The target was a bacterial CO dehydrogenase flavoprotein C-terminal domain-containing protein.

Target sequence: MNANSCYVKFPQPASRYPYVGCGVALSSSGGNCSDIRVGFSGVGEWAFRDAGIENALKGQALNASSIAAAAEKAAEGKAVLSDHFVSEEYRRAMSKVFAKRAITKVS

Starting nanobody, numbered sequentially: QVQLQESGGGLVQAGGSLRLSCAASGSIVSDNVVGWYRQAPGKQRELVAAIFEGGITAYANSVKGRFTISRDNAANTVYLQMNSLKPEDTAVYYCNVLDLNDSTPGKVYWGQGTQVTVSS

Here is the predicted structure of the unmutated complex.
């Protein structure tokens, strides 16, 4: 059983909150995901766990294909912030990139 | 340290086109998020377009269908093709790079900007 975590972010210089932040904690055994937690900050009005990503990987083999497919679900069904500096479209794209990188790093 | 140099700005008539370039020192462009932002006088800097790994892009609604962001990884350069320009596109255009290969926190690099002026 391996358990690892990491956090990746696009920092906001004038705020302690990022424009986009993604935290991942993952437990694995024999190359399979035993448990995973994926949390986003700066994406929605409040921080949230991404059950879509979590459910896509729990009990699954951890490889580039499964991680990419799970990461594509980032922020699905969530209301996403938009402002002039970082739009909703940007936040959704970055959430996918950050989820993929964070899950890969801890796998 | 990464240095970014924008070029390609200038004066153009409404309906015209310009192509902006953002050249980076080092091989920073291929694996990172590169954005184009603009700032008009008296306004806040705003997102224009961004390009992510895997060719994913994002655009401000005001420029969709008119502007195209692209990347040349061999040249370590990102482009913004601006077509059907309008006076409201007049601004200083900046590129930035969010370095995803850095440790926490990630670093953001900015260029000095290039002026685009669209006359009616």
């Amino acid at each position: 059983m391996n358990a690892n975590s990491c956090y990746v972010k696009f920092p906001q210089p004038a705020s302690r909150y990022p424009y986009v932040g993604c935290g991942v904690a993952l437990s694995s055994s024999g190359g399979n995901c035993s448990d995973i937690r994926v949390g986003f900050s700066g994406v929605g009005e409040w921080a949230f766990r991404d059950a879509g990503i979590e459910n896509a990987l729990k009990g699954q083999a951890l490889n580039a294909s499964s991680i990419a497919a799970a990461a594509e679900k980032a922020a699905e069904g969530k209301a996403v912030l938009s402002d002039h500096f970082v739009s909703e479209e940007y936040r959704r794209a970055m959430s996918k990139v950050f989820a993929k990188r964070a899950i890969t790093k801890v796998s | 340290q990464v240095q970014l140099q924008e070029s390609g700005g200038g004066l153009v008539q409404a309906g015209g086109s310009l192509r902006l370039s953002c050249a980076a020192s080092g091989s920073i462009v291929s694996d990172n998020v590169v954005g184009w932002y603009r700032q008009a006088p008296g306004k806040q800097r705003e997102l224009v377009a961004a390009i992510f790994e895997g060719g994913i892009t994002a655009y401000a609604n005001s420029v969709k269908g008119r502007f195209t962001i692209s990347r040349d990884n061999a040249a370590n350069t990102v482009y913004l093709q601006m077509n059907s320009l309008k006076p409201e596109d007049t601004a200083v255009y900046y590129c930035n790079v969010l370095d995803l290969n850095d440790s926490t926190p990630g670093k953001v690099y900015w260029g000095q900007g290039t002026q685009v002026t669209v006359s009616s």

None of these binders was made or tested; their structures and binding effects are all predictions.

## Design 1

We began with three binder mutations: Phe52 to Ile, Leu100 to Tyr and Gly106 to Tyr. Phe52, in CDR2, lay against the target's helical Tyr90, Ala93, Met94 and Val97. In CDR3, Leu100 touched target Phe98 and Arg101, while Gly106 grazed Lys9 and Pro11.

Relative to the parent sequence, here the starting nanobody, predicted binding deteriorated sharply. No reliable pose emerged, so the cause was unclear.

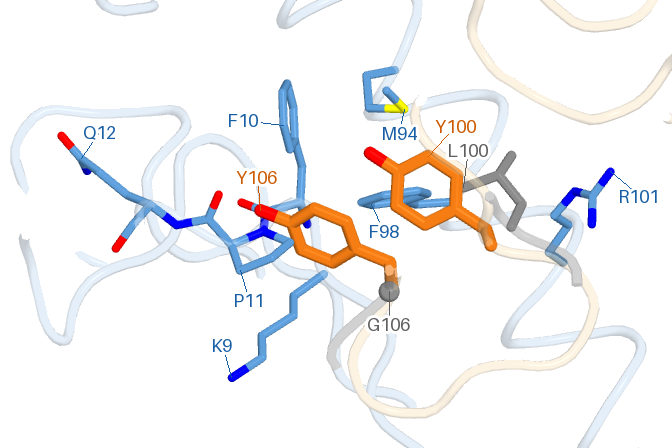
Leu100 to Tyr and Gly106 to Tyr overlaid on the parent pose near target Lys9, Phe98 and Arg101, with old side chains gray, new ones orange and target residues blue. Throughout, dashed lines are the polar contacts of just the one model drawn; only those that persist from model to model count as bonds in the text.

## Design 2

Next came Phe52 to Tyr, Glu53 to Arg and Thr104 to Ile. Beside Phe52's hydrophobic patch, Glu53 touched target Val97 and formed salt bridges with Lys100 and Arg101. Thr104, in CDR3, hydrogen-bonded to the target's Tyr7 backbone.

Bearing these substitutions, the binder was predicted to bind far less strongly, with no dependable pose. Arginine facing two positive residues may have contributed through repulsion.

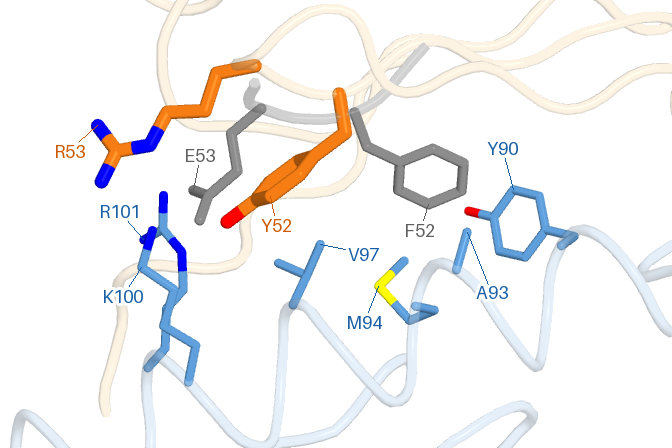
Phe52 to Tyr and Glu53 to Arg overlaid near target Tyr90, Lys100 and Arg101.

## Design 3

Here the only mutation was Thr104 to Asp, at the residue bonded to the backbone of target strand residue Tyr7.

When it was introduced, the modelled complex was much weaker and its geometry uncertain. Threonine's hydroxyl can donate a hydrogen bond and a charged aspartate cannot, which might explain the loss.

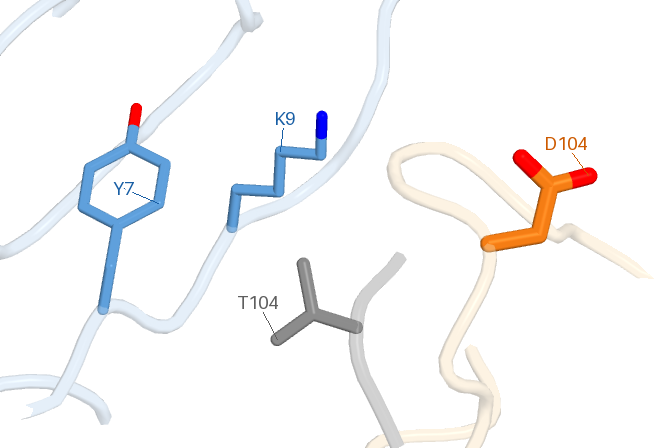
Thr104 to Asp overlaid near target Tyr7 and Lys9.

## Design 4

This design combined Val33 to Leu, Ala58 to Leu and Leu98 to Met. Val33, in CDR1, touched target Tyr90 and Met94. Ala58, in CDR2, met Glu89 and Tyr90, and Leu98, in CDR3, met Phe10 and Met94.

With these mutations, the binder likely ranked far below the parent sequence. No convincing pose was found; perhaps the longer side chains crowded the interface.

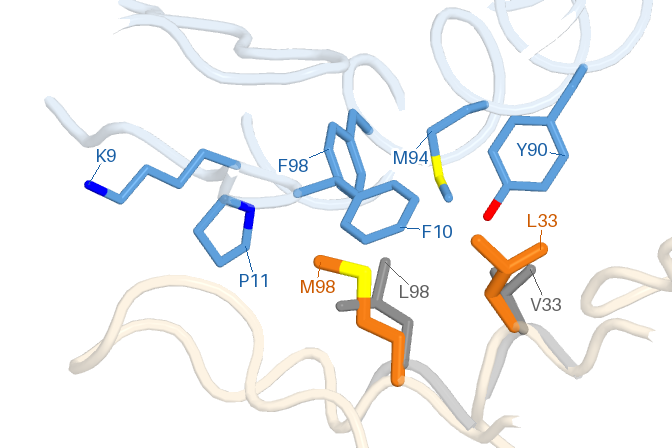
Leu98 to Met and Val33 to Leu overlaid near target Phe10, Tyr90 and Met94.

## Design 5

Then came Asp31 to Tyr, Phe52 to His and Leu98 to Pro. Asp31, in CDR1, had a backbone hydrogen bond to target Arg101, while Phe52 and Leu98 both touched target Met94.

Predicted binding deteriorated relative to the parent sequence. Tyr31 made no lasting contact, His52 lost target Met94, and Pro98 met target Phe98 instead. The pose shifted, taking the binder's framework Tyr37 from target Phe85 to Pro11 and Pro13. Weaker hydrophobic packing may have let it slide.

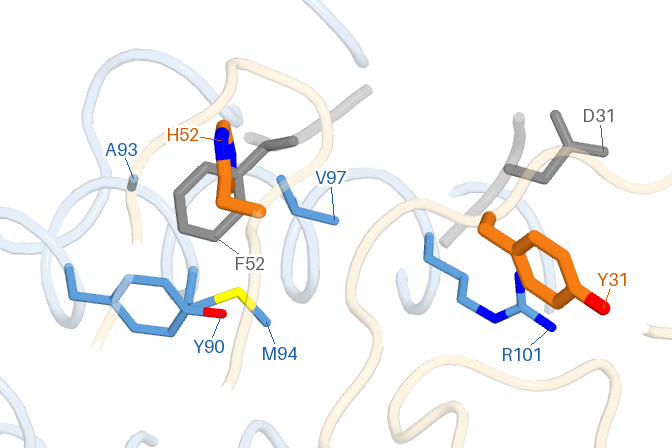
Phe52 to His and Asp31 to Tyr near target Tyr90, Met94 and Arg101.

## Design 6

Ala58 to Ser added a hydroxyl to the small binder side chain resting on target Glu89 and Tyr90.

Bearing this substitution, the binder bound with about the same predicted strength, and the parent sequence was retained. Ser58 hydrogen-bonded to target Glu89 but lost Tyr90, apparently an even trade.

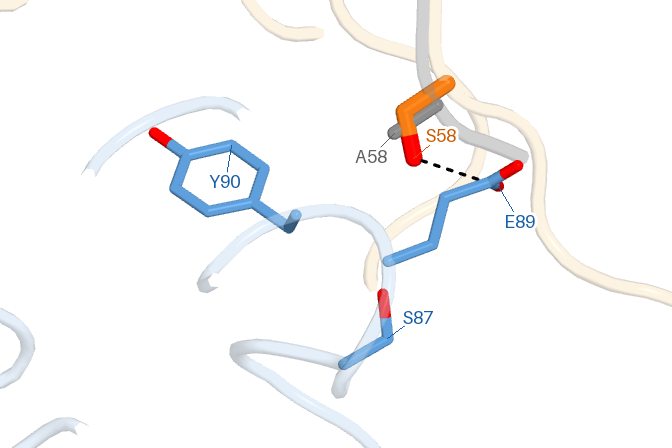
Ala58 to Ser near target Ser87, Glu89 and Tyr90.

## Design 7

The mutations were Val33 to Asn, Phe52 to Ile and Thr57 to Ser. Val33 and Phe52 shared target Tyr90 and Met94, while Thr57, in CDR2, only brushed Glu89.

When these were introduced, the computed complex was weaker. Asn33 hydrogen-bonded to target Tyr90 and touched Phe10, Ile52 lost Val97, and Ser57 grazed Tyr90. The pose shifted again, breaking framework contacts with target His84 and Phe85, which probably outweighed the new bonds.

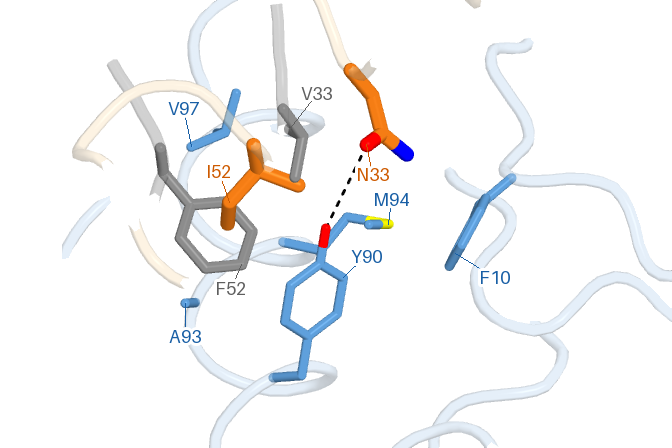
Phe52 to Ile and Val33 to Asn near target Phe10, Tyr90 and Val97.

## Design 8

This design carried Glu53 to Tyr, Pro105 to Met and Val108 to Tyr. Glu53 paired with target Lys100 and Arg101. In CDR3, Pro105 rested on target Lys9 and Val108 on Phe10.

With these mutations, the binder was expected to rank far below the parent sequence, and it had no trustworthy pose. Tyrosine could not preserve the salt bridges, though bulk at position 108 might equally have mattered.

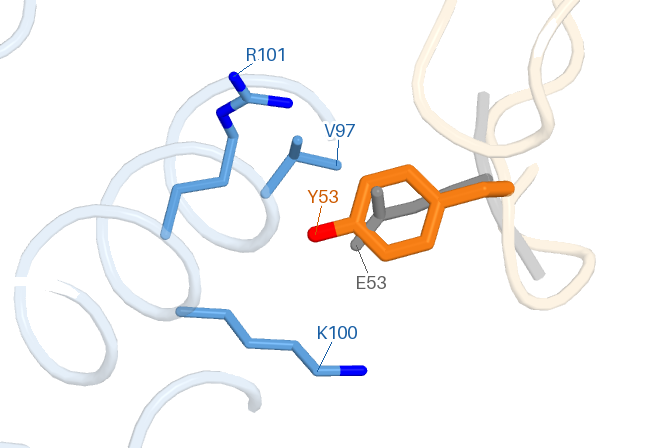
Glu53 to Tyr near target Val97, Lys100 and Arg101.

## Design 9

Now Phe52 to Ile appeared alone, replacing the ring that spanned target Tyr90, Ala93, Met94 and Val97.

Predicted binding deteriorated greatly, leaving no reliable pose. A smaller, branched side chain probably could not cover this stretch of helix as the broad ring did. This mutation could by itself have accounted for the losses in designs 1 and 7.

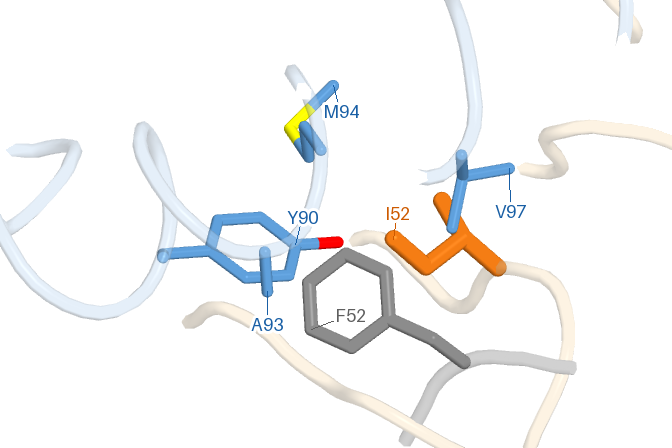
Phe52 to Ile near target Tyr90, Ala93, Met94 and Val97.

## Design 10

Three CDR3 mutations followed: Leu98 to Ile, Thr104 to Tyr and Val108 to Tyr. Leu98 and Val108 both touched target Phe10, and Thr104 bonded to the Tyr7 backbone.

Bearing these substitutions, the binder was modelled as binding much less strongly. Its placement was uncertain, but altered packing around target Phe10 or loss of the threonine's bond could have been responsible.

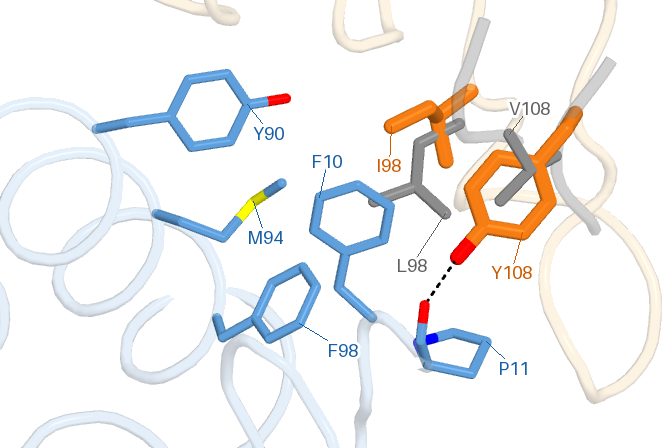
Leu98 to Ile and Val108 to Tyr near target Phe10, Met94 and Phe98.

## Design 11

Here we had Ala58 to Val, Leu100 to Val and Ser103 to Leu. Ala58 touched target Glu89 and Tyr90, and Leu100 touched Phe98 and Arg101. Ser103, in CDR3, had no stable contact.

When these were introduced, the predicted complex was tighter, and this became the parent sequence. Val58 kept both partners, Val100 met target Val97 and Phe98, and Leu103 reached Val8 and Arg101. Together, these nonpolar contacts plausibly outweighed the loss of binder Phe52's contact with Val97 and binder Tyr59's backbone bond to Glu89.

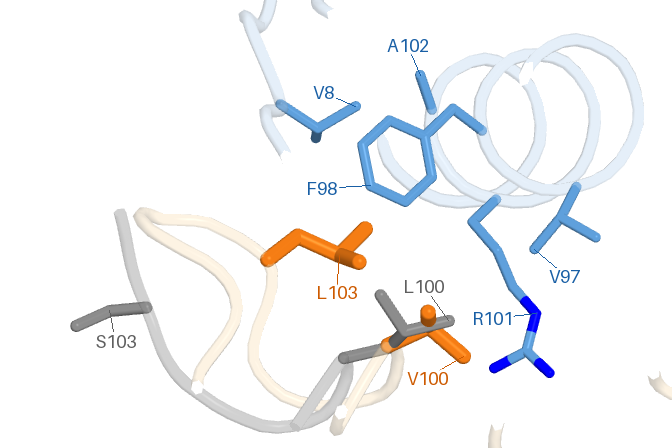
Leu100 to Val and Ser103 to Leu near target Val8, Val97, Phe98 and Arg101.

## Design 12

Next were Phe52 to Leu, Tyr59 to Asp and Asn101 to Gly. Phe52 now covered target Tyr90, Ala93 and Met94, and Tyr59 skimmed Glu89. The binder's Asn101, in CDR3, hydrogen-bonded to target Arg101.

With these mutations, the binder likely ranked far below the parent sequence, lacking a credible pose. That fitted a need for the ring at position 52, although the other mutations could have contributed.

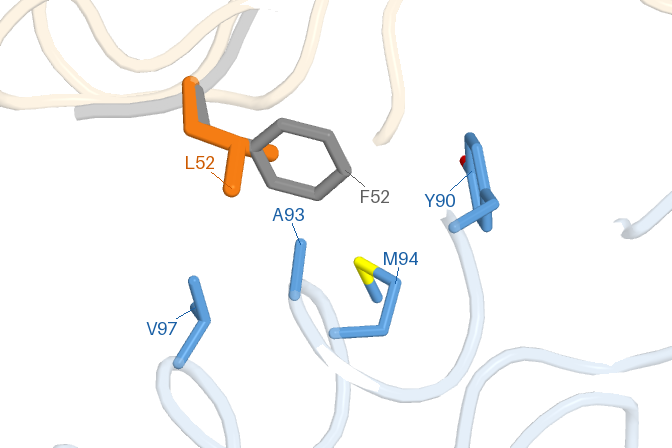
Phe52 to Leu overlaid near target Tyr90, Ala93, Met94 and Val97.

## Design 13

This design combined Ile28 to Val in CDR1 with Gly55 to Asp and Ile56 to Arg in CDR2. None of the old residues consistently touched the target.

Predicted binding improved, and all three mutations entered the parent sequence. Arg56 formed a salt bridge with target Glu72, despite lying near the positive Lys96, while binder Val33 lost target Tyr90. Val28 and Asp55 made no lasting contacts, so the bridge was the likeliest explanation, though it was never tested alone.

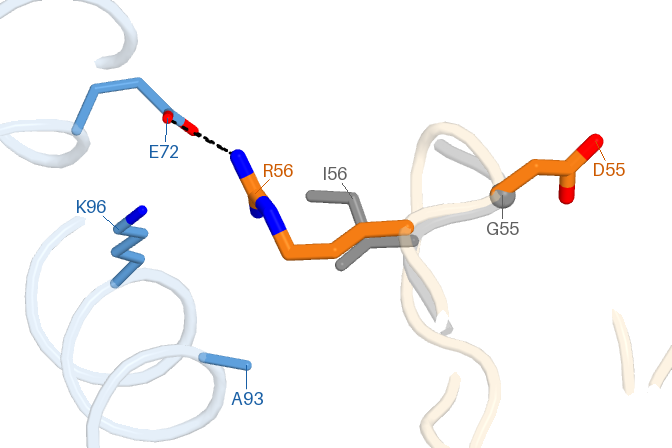
Ile56 to Arg and Gly55 to Asp with target Glu72, Ala93 and Lys96.

## Design 14

Then came Glu53 to Val, Leu103 to Gly and Pro105 to Glu. Glu53 bridged to target Lys100 and Arg101. Leu103 touched target Val8, Phe98 and Arg101 and shared a backbone bond with Lys9, while Pro105 met Lys9 and Pro11.

Bearing these substitutions, the binder had roughly unchanged predicted strength, and the parent sequence stayed. Val53 merely grazed target Arg101, Gly103's backbone bonded to Lys105, and Glu105 kept proline's partners. New packing by binder Arg56 and Val100 may have compensated. Apparently neither Glu53's salt bridges nor Leu103's side chain was indispensable here.

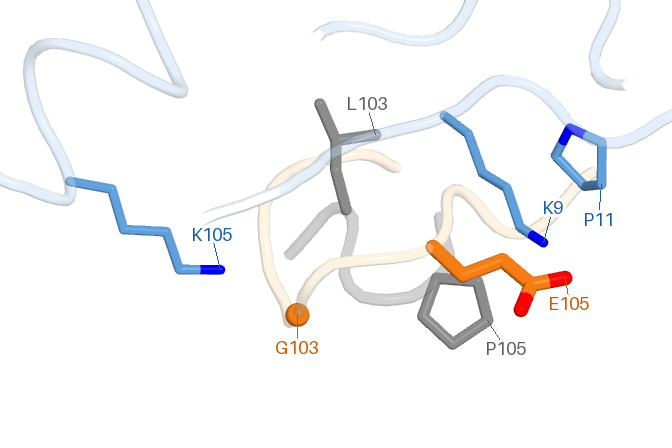
Leu103 to Gly and Pro105 to Glu near target Lys9, Pro11 and Lys105, with the old binder overlaid on the new pose.

## Design 15

The mutations were Asp31 to Gln, Tyr59 to Lys and Pro105 to Met. Asp31's backbone bonded to target Arg101, Tyr59 brushed Glu89, and Pro105 touched Lys9 and Pro11.

When these were introduced, the modelled complex was about as tight, so they were not kept. Gln31 preserved the bond, which needed only backbone atoms, and Lys59 still just brushed target Glu89. Met105 lost contact, perhaps offset by gains elsewhere, including binder Val33 meeting target Tyr90.

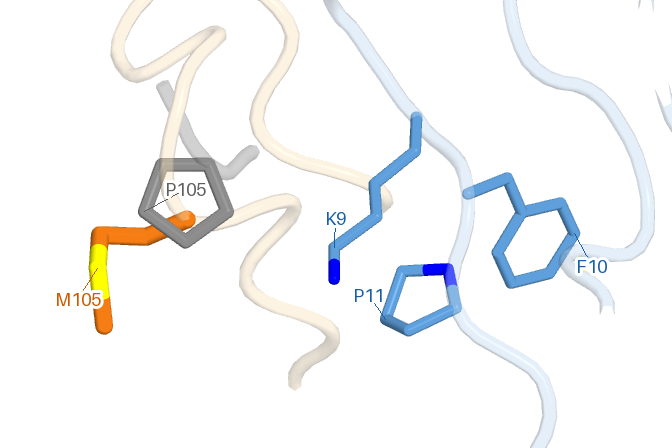
Pro105 to Met near target Lys9, Phe10 and Pro11.

## Design 16

This design carried Arg56 to Tyr, Val58 to Arg and Leu98 to Ala. Arg56 paired with target Glu72, Val58 rested on Glu89 and Tyr90, and Leu98 touched Phe10 and Met94.

With these mutations, the binder was expected to rank far below the parent sequence, and no dependable pose emerged. A lost salt bridge, crowding at position 58 or a cavity at 98 could each have contributed.

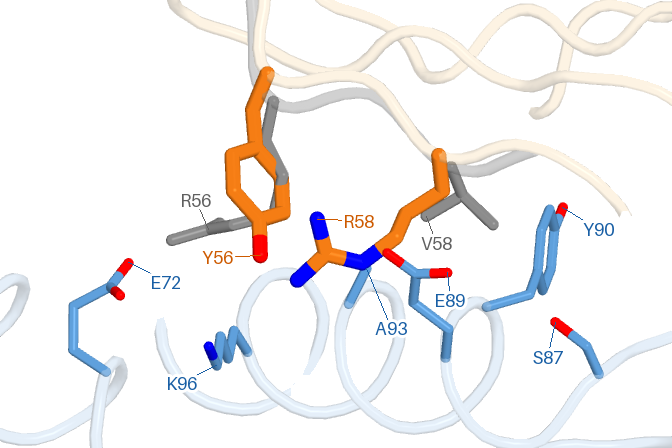
Val58 to Arg and Arg56 to Tyr overlaid near target Glu72, Glu89 and Tyr90.

## Design 17

Gly106 to Ile added a side chain to a CDR3 residue whose backbone now hydrogen-bonded with that of target Lys9.

Predicted binding improved greatly over the parent sequence, and the mutation was kept. Ile106 packed against target Phe10 and Phe98, probably filling a hydrophobic gap between strand and helix. Binder Tyr37 also gained a bond to the target's Phe85 backbone, while binder Leu103 and Pro105 lost contacts with Lys9.

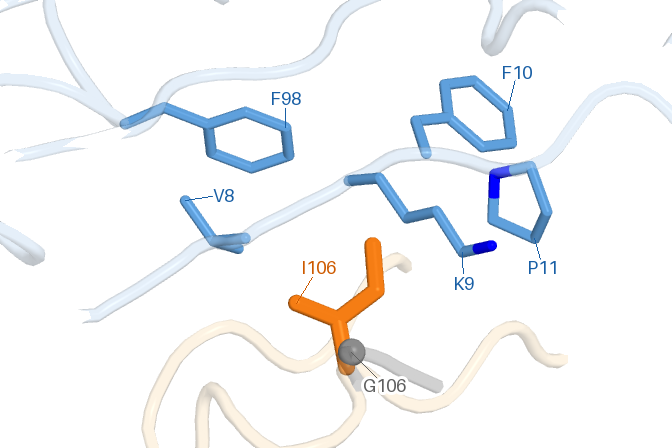
Gly106 to Ile near target Lys9, Phe10 and Phe98.

## What the predictions favored

Design 17 was the best overall, predicted to bind far better than the start. It carried Ile28 to Val, Gly55 to Asp, Ile56 to Arg, Ala58 to Val, Leu100 to Val, Ser103 to Leu and Gly106 to Ile.

Final sequence: QVQLQESGGGLVQAGGSLRLSCAASGSVVSDNVVGWYRQAPGKQRELVAAIFEGDRTVYANSVKGRFTISRDNAANTVYLQMNSLKPEDTAVYYCNVLDVNDLTPIKVYWGQGTQVTVSS

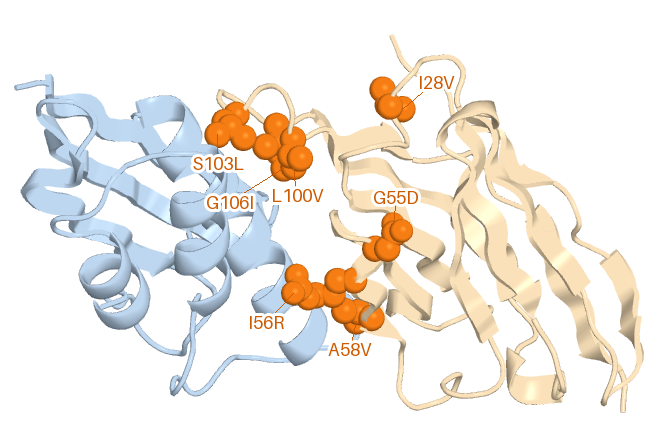
The final complex, with the target pale blue, the binder pale orange and mutated side chains as orange spheres.

The predictions favored a hydrophobic core: binder Phe52 across the target's Tyr90 to Val97 helix, and Ile106 against target Phe10 and Phe98. Aliphatic binder residues at 33, 98, 100 and 108 surrounded it, while framework Tyr37, Glu46, Leu47 and Trp110 held the target's His84 and Phe85 loop. Position 58 suited a small side chain. At the edges, the best design paired binder Arg56 with target Glu72, Lys64 with Glu89, and Glu53 with Lys100 and Arg101, though that last pairing seemed negotiable, as did positions 103 and 105.

The clearest mutations to avoid were Phe52 to Ile and Thr104 to Asp, each damaging alone in the starting nanobody. More tentatively, since they came with other mutations, the predictions disfavored other replacements of Phe52 or Leu98, long side chains at 58, and tyrosine at 108.